# Reshaping a minibinder for the AbiEi antitoxin

Our target is the AbiEi antitoxin of a type IV toxin-antitoxin system from Streptomycetaceae.

Here is the target sequence: MAGLQAQHDETTARASELRDRIQDLTAALAETEARLADLATTAKVIAELAPAGGEDPDPPETNTVYQAIVNAFNQHSDQVFRARELHELLGMPTDEASVNITRSRLGRLTRQGFLTQPGRGRYQKRT

And here is the minibinder we start from: NKAAKELREFQRDFLRESRNYIKKIKKSRGKKRKKILKDFKNFLRYFKADFRYLKKLVKKALSQ

Predicted structure:
Amino acid sequence: MAGLQAQHDETTARASELRDRIQDLTAALAETEARLADLATTAKVIAELAPAGGEDPDPPETNTVYQAIVNAFNQHSDQVFRARELHELLGMPTDEASVNITRSRLGRLTRQGFLTQPGRGRYQKRT
Amino acid sequence: NKAAKELREFQRDFLRESRNYIKKIKKSRGKKRKKILKDFKNFLRYFKADFRYLKKLVKKALSQ
């Protein structure tokens, strides 16, 4: 009798945990989409003020850039890089926008355990 | 939940950098302002592309 109730309680707790995780992910996604939509409106106004410069190339495939970054750290496993130094090594654009997105990507790789951050803005492969 | 934390960190990075761009725009004029506006436009395009990638990963996780 007690064993059946313990199995039911465990199954219920796991279902609740999965539901909470799904709700948390869904909320985080909706919050981020709302912020991007707000700034897309601001960006449209700003783009109308900016000069009609030359064609802006499409952003490179995110997965391809992650692979290039991972390869660079694997090939230079004893080196510390800043985001701009990585761009110089990889022949990537060094404008502020391009470098800023790489800083975000490096932070993600650090949180995932691939990199360490021995100092502010400095990244190295985790051994 | 690691995926939710990654989305919130992505949002935090996005808001921080957007505020920095807006502050720089307010402090600038002329040719310098036009360059910062262009940089901000490109930043938004790059971040939007990365968000699309992260959203794909989250939706895959939700379908499991």
């Amino acid at each position: 009798m007690a064993g059946l109730q313990a199995q039911h309680d465990e199954t219920t707790a796991r279902a609740s945990e999965l539901r909470d995780r799904i709700q948390d992910l869904t909320a985080a996604l909706a919050e981020t989409e709302a912020r991007l939509a707000d700034l897309a409106t601001t960006a449209k106004v700003i783009a109308e003020l900016a000069p009609a410069g030359g064609e802006d190339p499409d952003p490179p495939e995110t997965n391809t850039v992650y692979q290039a970054i991972v390869n660079a750290f694997n090939q230079h496993s004893d080196q510390v890089f800043r985001a701009r130094e990585l761009h110089e090594l990889l022949g990537m654009p060094t404008d502020e926008a391009s470098v800023n997105i790489t800083r975000s990507r490096l932070g993600r790789l650090t949180r995932q355990g691939f990199l360490t951050q021995p100092g502010r803005g400095r990244y190295q492969k985790r051994t | 939940n690691k995926a939710a934390k990654e989305l919130r960190e992505f949002q935090r990075d996005f808001l921080r950098e957007s505020r920095n761009y807006i502050k720089k725009i307010k402090k600038s004029r002329g040719k310098k302002r036009k360059k910062i506006l262009k940089d901000f436009k490109n930043f938004l395009r790059y971040f939007k592309a990365d968000f699309r990638y992260l959203k794909k990963l989250v939706k895959k996780a939700l379908s499991q």

All the structures and outcomes we discuss are computed rather than measured, and real binding may differ.

## Mutant 1

We begin with Arg45 to Pro, in the binder's second helix. The arginine rests against target Asp56 and hydrogen bonds to the backbone of target Pro57.

The predicted outcome for binding is a decline, so the starting sequence remains our working design. The model cannot place this mutant reliably, but chemistry suggests a reason: proline cannot donate that hydrogen bond, and it tends to disrupt a helix.

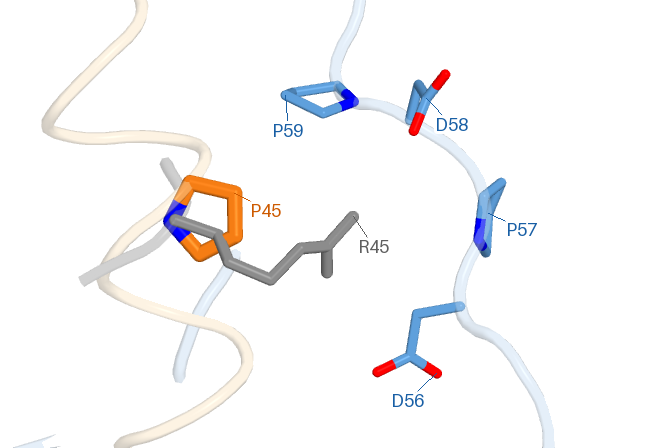
Arg45 to Pro beside target Asp56, Pro57, Asp58 and Pro59, with the old side chain in gray, the new one in orange and target residues in blue. Dashes in these pictures mark polar contacts in a single prediction; only those that persist from model to model count as bonds in the text.

## Mutant 2

Now take two neighbours, Phe43 to Leu and Leu44 to Ile. The phenylalanine touches target Asn100, and the leucine touches target Ala43.

The model reports essentially unaltered binding, and we keep neither replacement. Both positions stay hydrophobic, which may be why they tolerate the change, though the structure is too uncertain to tell us.

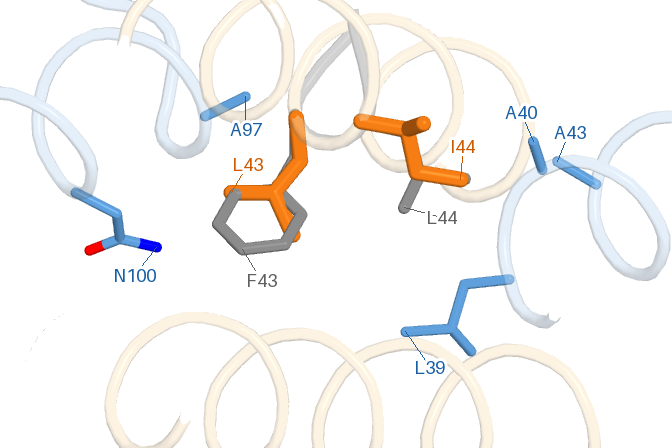
Phe43 to Leu and Leu44 to Ile, with target Leu39, Ala40, Ala43, Ala97 and Asn100.

## Mutant 3

Here we have one replacement in each helix, Gln11 to Leu and Lys41 to Arg. The glutamine lies against target Arg35, the lysine against target Ala47.

The pair is predicted to strengthen binding, and it enters the working design. Leu11 meets target Glu31, Thr32 and Arg35, plausibly using the carbon portions of those polar side chains. Arg41 keeps the alanine contact and adds a salt bridge to target Asp56. Either could account for the gain.

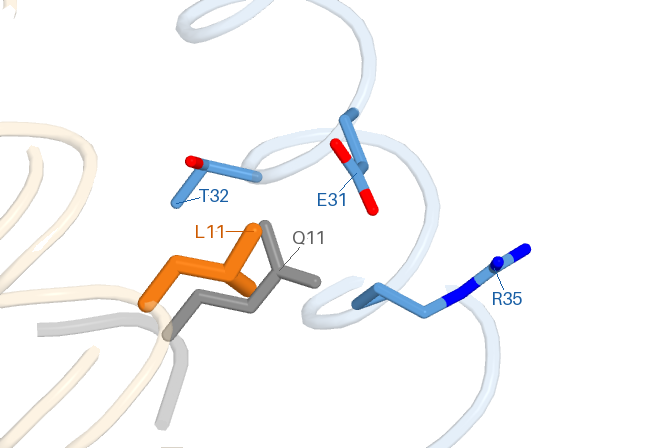
Gln11 to Leu, with target Glu31, Thr32 and Arg35.

## Mutant 4

Consider Asn42 to Lys with Tyr53 to Leu, both in the second helix. The asparagine only grazes target Asp56 and Ala97, while the tyrosine sits against target Thr62, Asn63 and Tyr66.

Modelled engagement of the target is reduced relative to the working design, so we set the pair aside. We have no dependable structure to inspect. Perhaps leucine cannot cover the surface that the aromatic ring does, but this mutant cannot separate the two replacements.

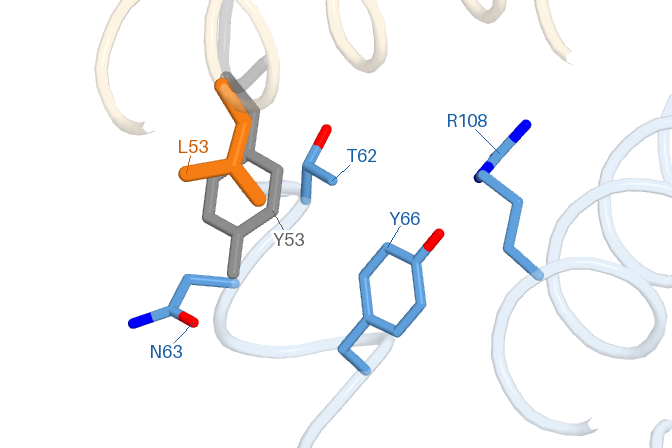
Tyr53 to Leu, with target Thr62, Asn63, Tyr66 and Arg108.

## Mutant 5

Next comes Glu17 to Asn, in the first helix, where the glutamate just brushes target Asn100.

As far as predicted binding goes, this is beneficial, and we carry it forward. The asparagine makes the same faint contact, so its own interactions don't explain the result. Elsewhere, binder Phe43 settles against target Asn100 and Ile101, while some other contacts disappear. The benefit may be indirect.

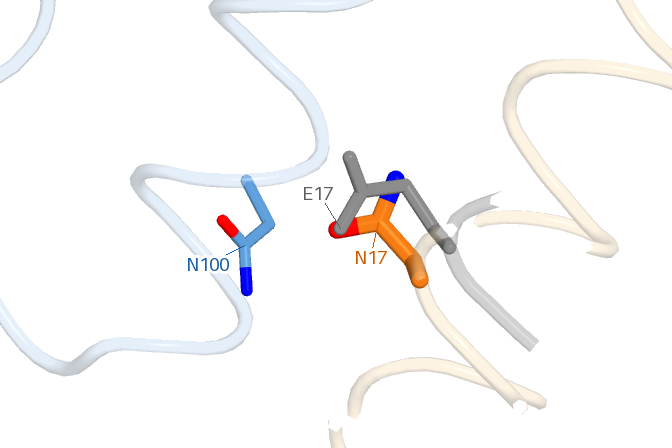
Glu17 to Asn, with target Asn100.

## Mutant 6

We change Ala49 to Ser in the second helix. The alanine is in marginal contact with target Pro59 and Thr62.

The computed outcome is a decline in binding, and alanine stays. Serine touches the same residues just as lightly, so the contacts offer little explanation. Its lower preference for a helix, or the cost of partly burying a hydroxyl, might contribute.

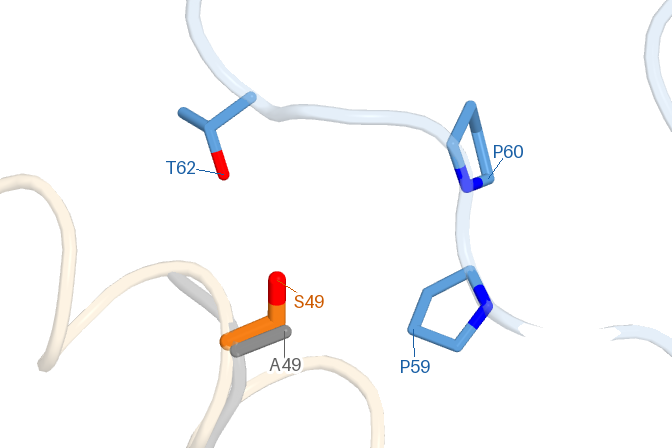
Ala49 to Ser, with target Pro59, Pro60 and Thr62.

## Mutant 7

This mutant combines Glu9 to Asp, Asp13 to Ser, Tyr21 to Phe and Arg41 to Lys. Glu9 touches target Arg111, and Asp13 hydrogen bonds to target Ser104. Tyr21 hydrogen bonds to the target's Asn100 and Ala97 backbone. Arg41 lies along target Ile46, Ala47 and Ala50 and pairs with target Asp56.

The model reports severely impaired binding, and we keep none of them. It gives no trustworthy arrangement of the complex. Phenylalanine lacks the hydroxyl that tyrosine bonds through, and the other side chains all shorten, so several polar contacts may fail together.

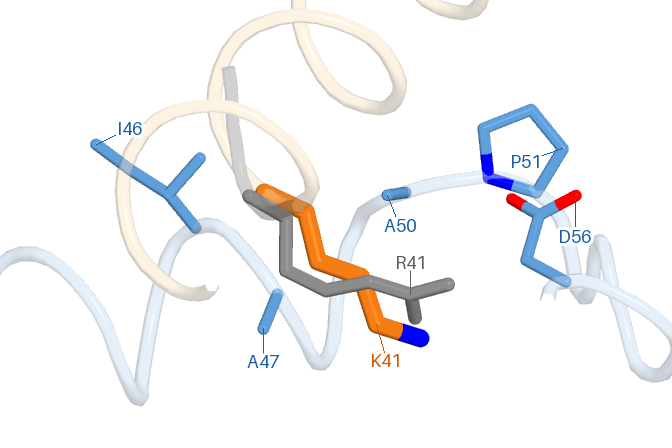
Arg41 to Lys, with target Ile46, Ala47, Ala50, Pro51 and Asp56.

## Mutant 8

Now look at Glu6 to Asp with Phe43 to Tyr. The glutamate forms a salt bridge from the first helix to target Arg111. The phenylalanine rests against target Ala97, Asn100 and Ile101.

These replacements are predicted to strengthen binding, and both join the working design. Asp6 pairs with both Arg108 and Arg111 of the target, while Tyr43 keeps the ring's existing partners. Binder Arg8 also gains a salt bridge to target Glu31. Better charge pairing is a reasonable explanation, although we cannot credit either replacement alone.

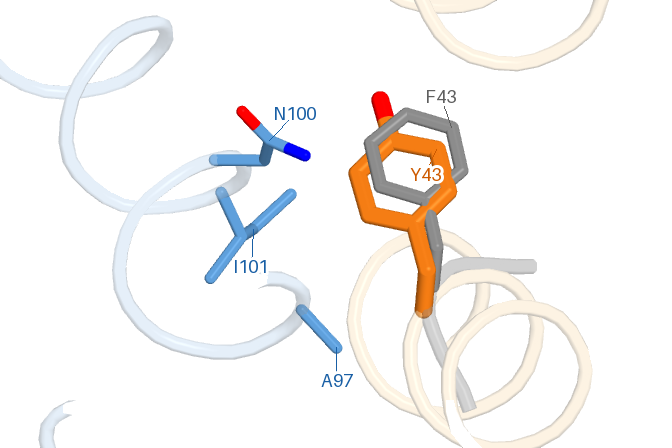
Phe43 to Tyr, with target Ala97, Asn100 and Ile101.

## Mutant 9

What about Tyr46 to Leu? This tyrosine, in the second helix, contacts target Pro59, Ala97, Ser98 and Ile101.

Predicted engagement is comparable to that of the working design, which keeps its tyrosine. Leucine reaches the same target residues, with a mixture of contacts gained and lost elsewhere. It appears that an aromatic ring is not essential here.

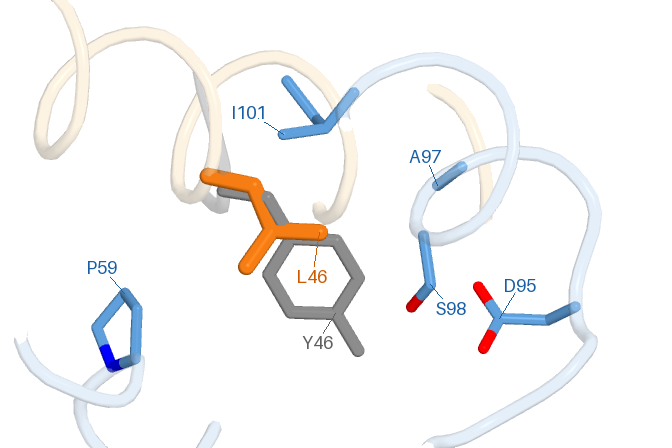
Tyr46 to Leu, with target Pro59, Asp95, Ala97, Ser98 and Ile101.

## Mutant 10

Along the second helix we have Lys38 to Glu, Tyr46 to Phe, Lys55 to Glu and Leu57 to Met. Lys38 forms a salt bridge with target Asp56. Lys55 forms one with target Glu33 and touches target Leu29. Tyr46 occupies the patch we just met, and Leu57 grazes target Arg108.

For predicted binding, the combination is detrimental, and we drop it. Phe46 keeps the tyrosine's partners, and Met57 makes no lasting contact. Both salt bridges vanish, however: Glu38 only brushes target Ala50, and Glu55 sits near the like charge of target Glu33. The charge reversals are the likeliest cause.

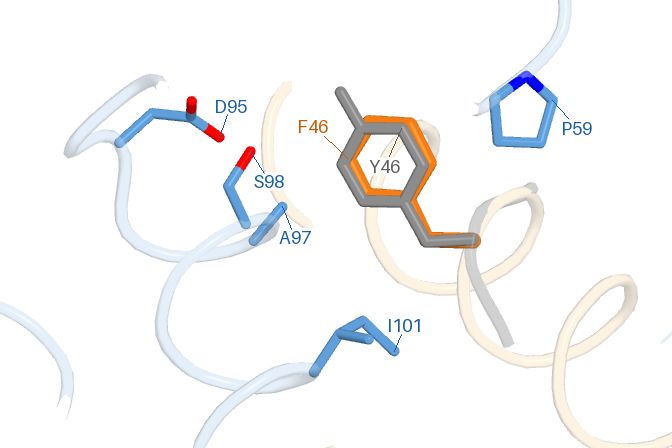
Tyr46 to Phe, with target Pro59, Asp95, Ala97, Ser98 and Ile101.

## Mutant 11

We apply Asn42 to Lys and Tyr53 to Leu to the present working design. The asparagine lightly touches target Asp56 and Ala97, and the tyrosine covers target Thr62, Asn63 and Tyr66.

The predicted outcome is a steep decline in binding, so the working design stands. This time we can inspect contacts. Lys42 gains a salt bridge to target Asp95 and a hydrogen bond to target Ser98, which look favourable. Leu53 loses target Tyr66, and binder Tyr46 and Asp50 also lose some packing. Suspicion falls on removing the ring at position 53, though that replacement is not tested alone.

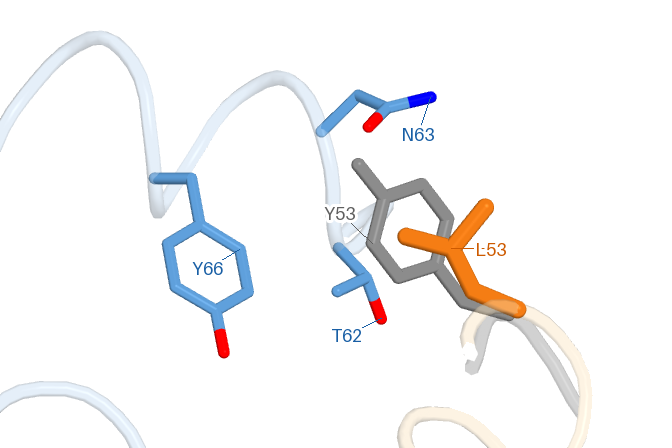
Tyr53 to Leu, with target Thr62, Asn63 and Tyr66.

## Mutant 12

Here come Ser18 to Leu, Lys35 to Ala, Asn42 to Lys and Leu54 to Ile. Neither Ser18 nor Lys35 has a persistent target contact. Asn42 skims target Asp56 and Ala97, and Leu54 leans on target Arg108.

The model reports improved binding, and all four go forward. Leu18 now reaches target Leu39, as does binder Leu15, while binder Leu11 gains target Leu36. Lys42 again pairs with target Asp95. Ala35 stays out of contact, and Ile54 keeps target Arg108.

A broader hydrophobic face on the first helix and the added salt bridge could both help. Notice that Lys42 can belong to an improved design, which adds to our suspicion of Tyr53 to Leu.

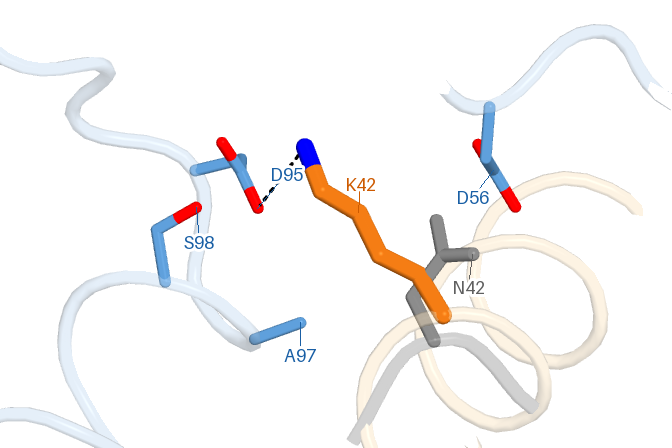
Asn42 to Lys, with target Asp56, Asp95, Ala97 and Ser98.

## Mutant 13

In the first helix, take Tyr21 to Phe and Ile25 to Val. The tyrosine hydrogen bonds to target Asn100, and the isoleucine only just reaches target Ile46.

The pair is expected to weaken binding, and we leave it behind. Phe21 touches target Ile46 but has no hydrogen bond, and Val25 makes no consistent contact. Binder Asp39 also ends up near the like charge of target Glu96. The missing hydroxyl may matter, as in mutant 7, but so may the smaller valine.

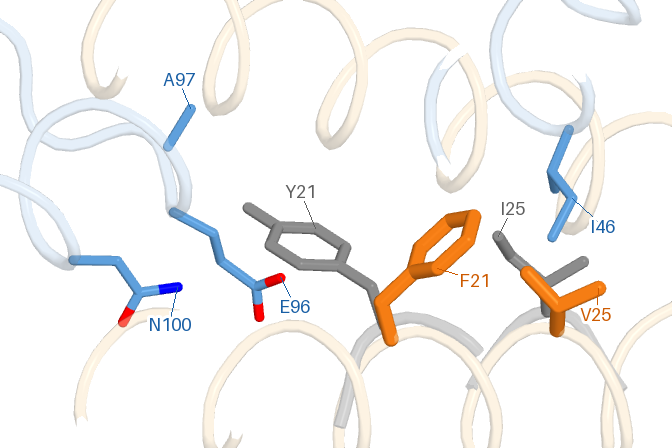
Tyr21 to Phe and Ile25 to Val, with target Ile46, Glu96, Ala97 and Asn100.

## Mutant 14

Near the binder's C terminus we have Leu62 to Ile. The leucine nestles against target Ile22 and Leu25.

Computed engagement is about level with the working design, so leucine stays. Isoleucine retains target Leu25 and trades target Ile22 for Thr26. This patch seems to accept either hydrophobic shape.

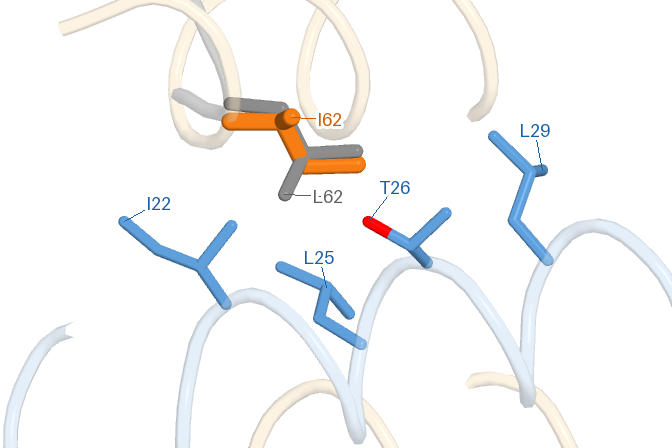
Leu62 to Ile, with target Ile22, Leu25, Thr26 and Leu29.

## Mutant 15

Near the N terminus, consider Ala3 to Ser. The alanine also touches target Leu25.

As far as modelled binding goes, the replacement is neutral, and we do not adopt it. Serine preserves the contact, probably because it is similarly small. Compare binder position 49, where the same replacement is unfavourable: the surroundings matter.

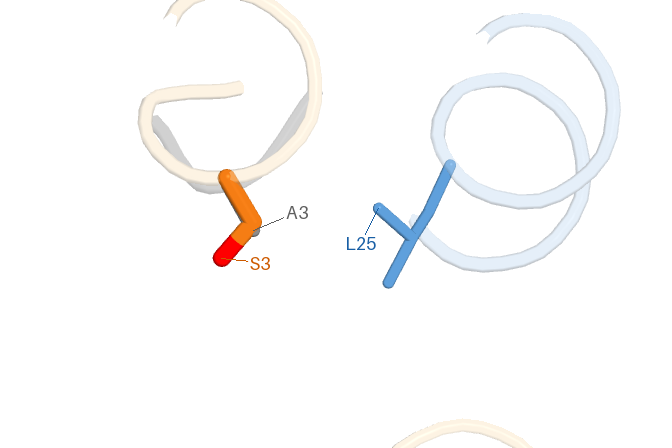
Ala3 to Ser, with target Leu25.

## Mutant 16

Now we change four aromatic residues: Tyr21 to Ser, Phe40 to Leu, Tyr46 to Trp and Tyr53 to Asn. Tyr21 hydrogen bonds to target Asn100, and Phe40 covers target Ala43, Ile46 and Ala47. Tyr46 now bonds to the target's Pro57 backbone and touches its Asp58, Pro59 and Ile101. Tyr53 meets target Thr62, Asn63 and Tyr66.

The predicted outcome is a large decline in binding, and none is retained. The model cannot position this binder with confidence. Removing three rings probably costs packing, and tryptophan may crowd its site, but we cannot apportion the loss.

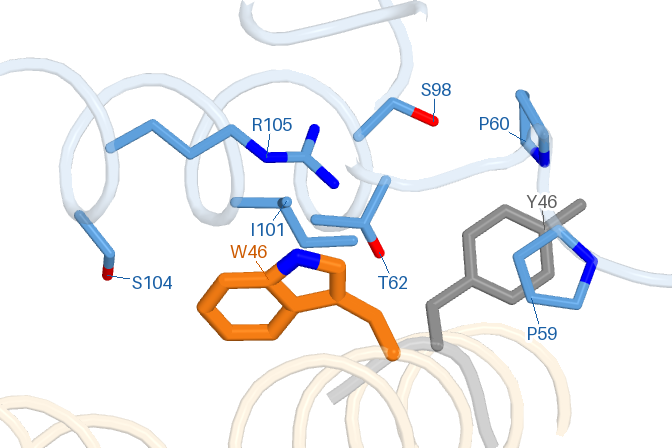
Tyr46 to Trp, with target Pro59, Pro60, Thr62, Ser98, Ile101, Ser104 and Arg105.

## Mutant 17

This mutant brings together Ala4 to Gly, Phe14 to His, Arg45 to Asp and Tyr53 to Leu. Ala4 touches target Asp24 and Leu25, and Phe14 lies on target Leu36 and Leu39. Arg45 bonds to the target backbone at Asp56 and Pro57 and pairs with target Asp58. Tyr53 covers target Thr62, Asn63 and Tyr66.

The model reports greatly impaired binding, so the working design is unchanged. Gly4 loses steady contact, and His14 leaves the leucines, merely brushing target Ile101 and Ser104. Asp45 only grazes target Pro59, and Leu53 loses target Asn63. Lost hydrophobic packing and a negative charge beside an acidic loop probably add up.

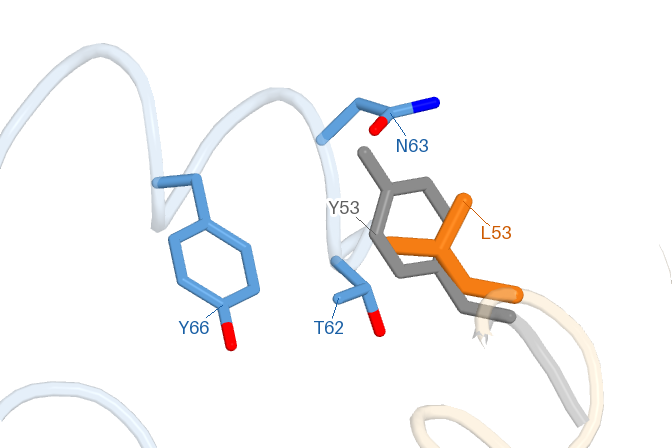
Tyr53 to Leu, with target Thr62, Asn63 and Tyr66.

## What this target wants

Our best design is mutant 12, which is predicted to bind far better than the start, with a confidently modelled interface. It carries Glu6 to Asp, Gln11 to Leu, Glu17 to Asn, Ser18 to Leu, Lys35 to Ala, Lys41 to Arg, Asn42 to Lys, Phe43 to Tyr and Leu54 to Ile. Of these, only Glu17 to Asn is tested alone.

Here is its sequence: NKAAKDLREFLRDFLRNLRNYIKKIKKSRGKKRKAILKDFRKYLRYFKADFRYIKKLVKKALSQ

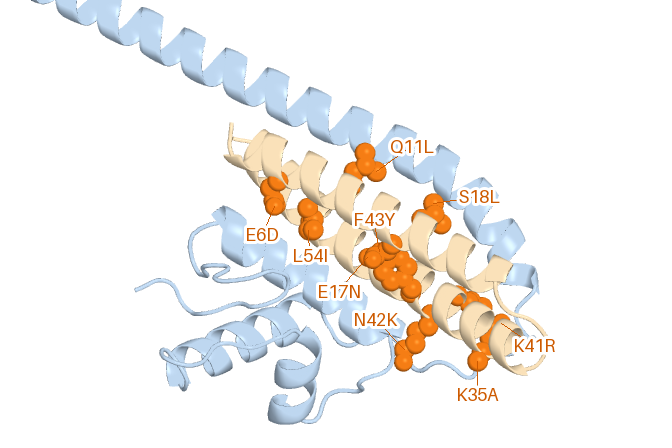
The whole final complex, with the target in pale blue, the binder in pale orange and side chains that differ from the start as orange spheres.

The predictions favour a continuous hydrophobic face against the target's helical stretch from Ile22 to Leu49. Binder Leu11, Phe14, Leu15 and Leu18 gather around target Leu36 and Leu39, while binder Leu37, Phe40, Phe47, Phe51 and Leu62 extend that face from the second helix.

They also favour complementary charges. That means acidic binder residues at 6 and 50, facing target Arg108, Arg111 and Arg105. It means basic ones at 42 and 45, facing target Asp95 and Asp58, and at 8 and 55, facing target Asp24, Glu31 and Glu33. Tyrosine appears to suit binder position 21 for its hydroxyl, and positions 43 and 53 for its broad ring. At 17, asparagine is preferred to glutamate.

There is room for serine at binder position 3, leucine at 46 and isoleucine at 62. The predictions argue against proline at 45 and serine at 49. Less certainly, because these replacements come in groups, they argue against reversing the positive charges at 38, 45 and 55, putting a polar residue at 14, or giving up the tyrosines at 21 and 53.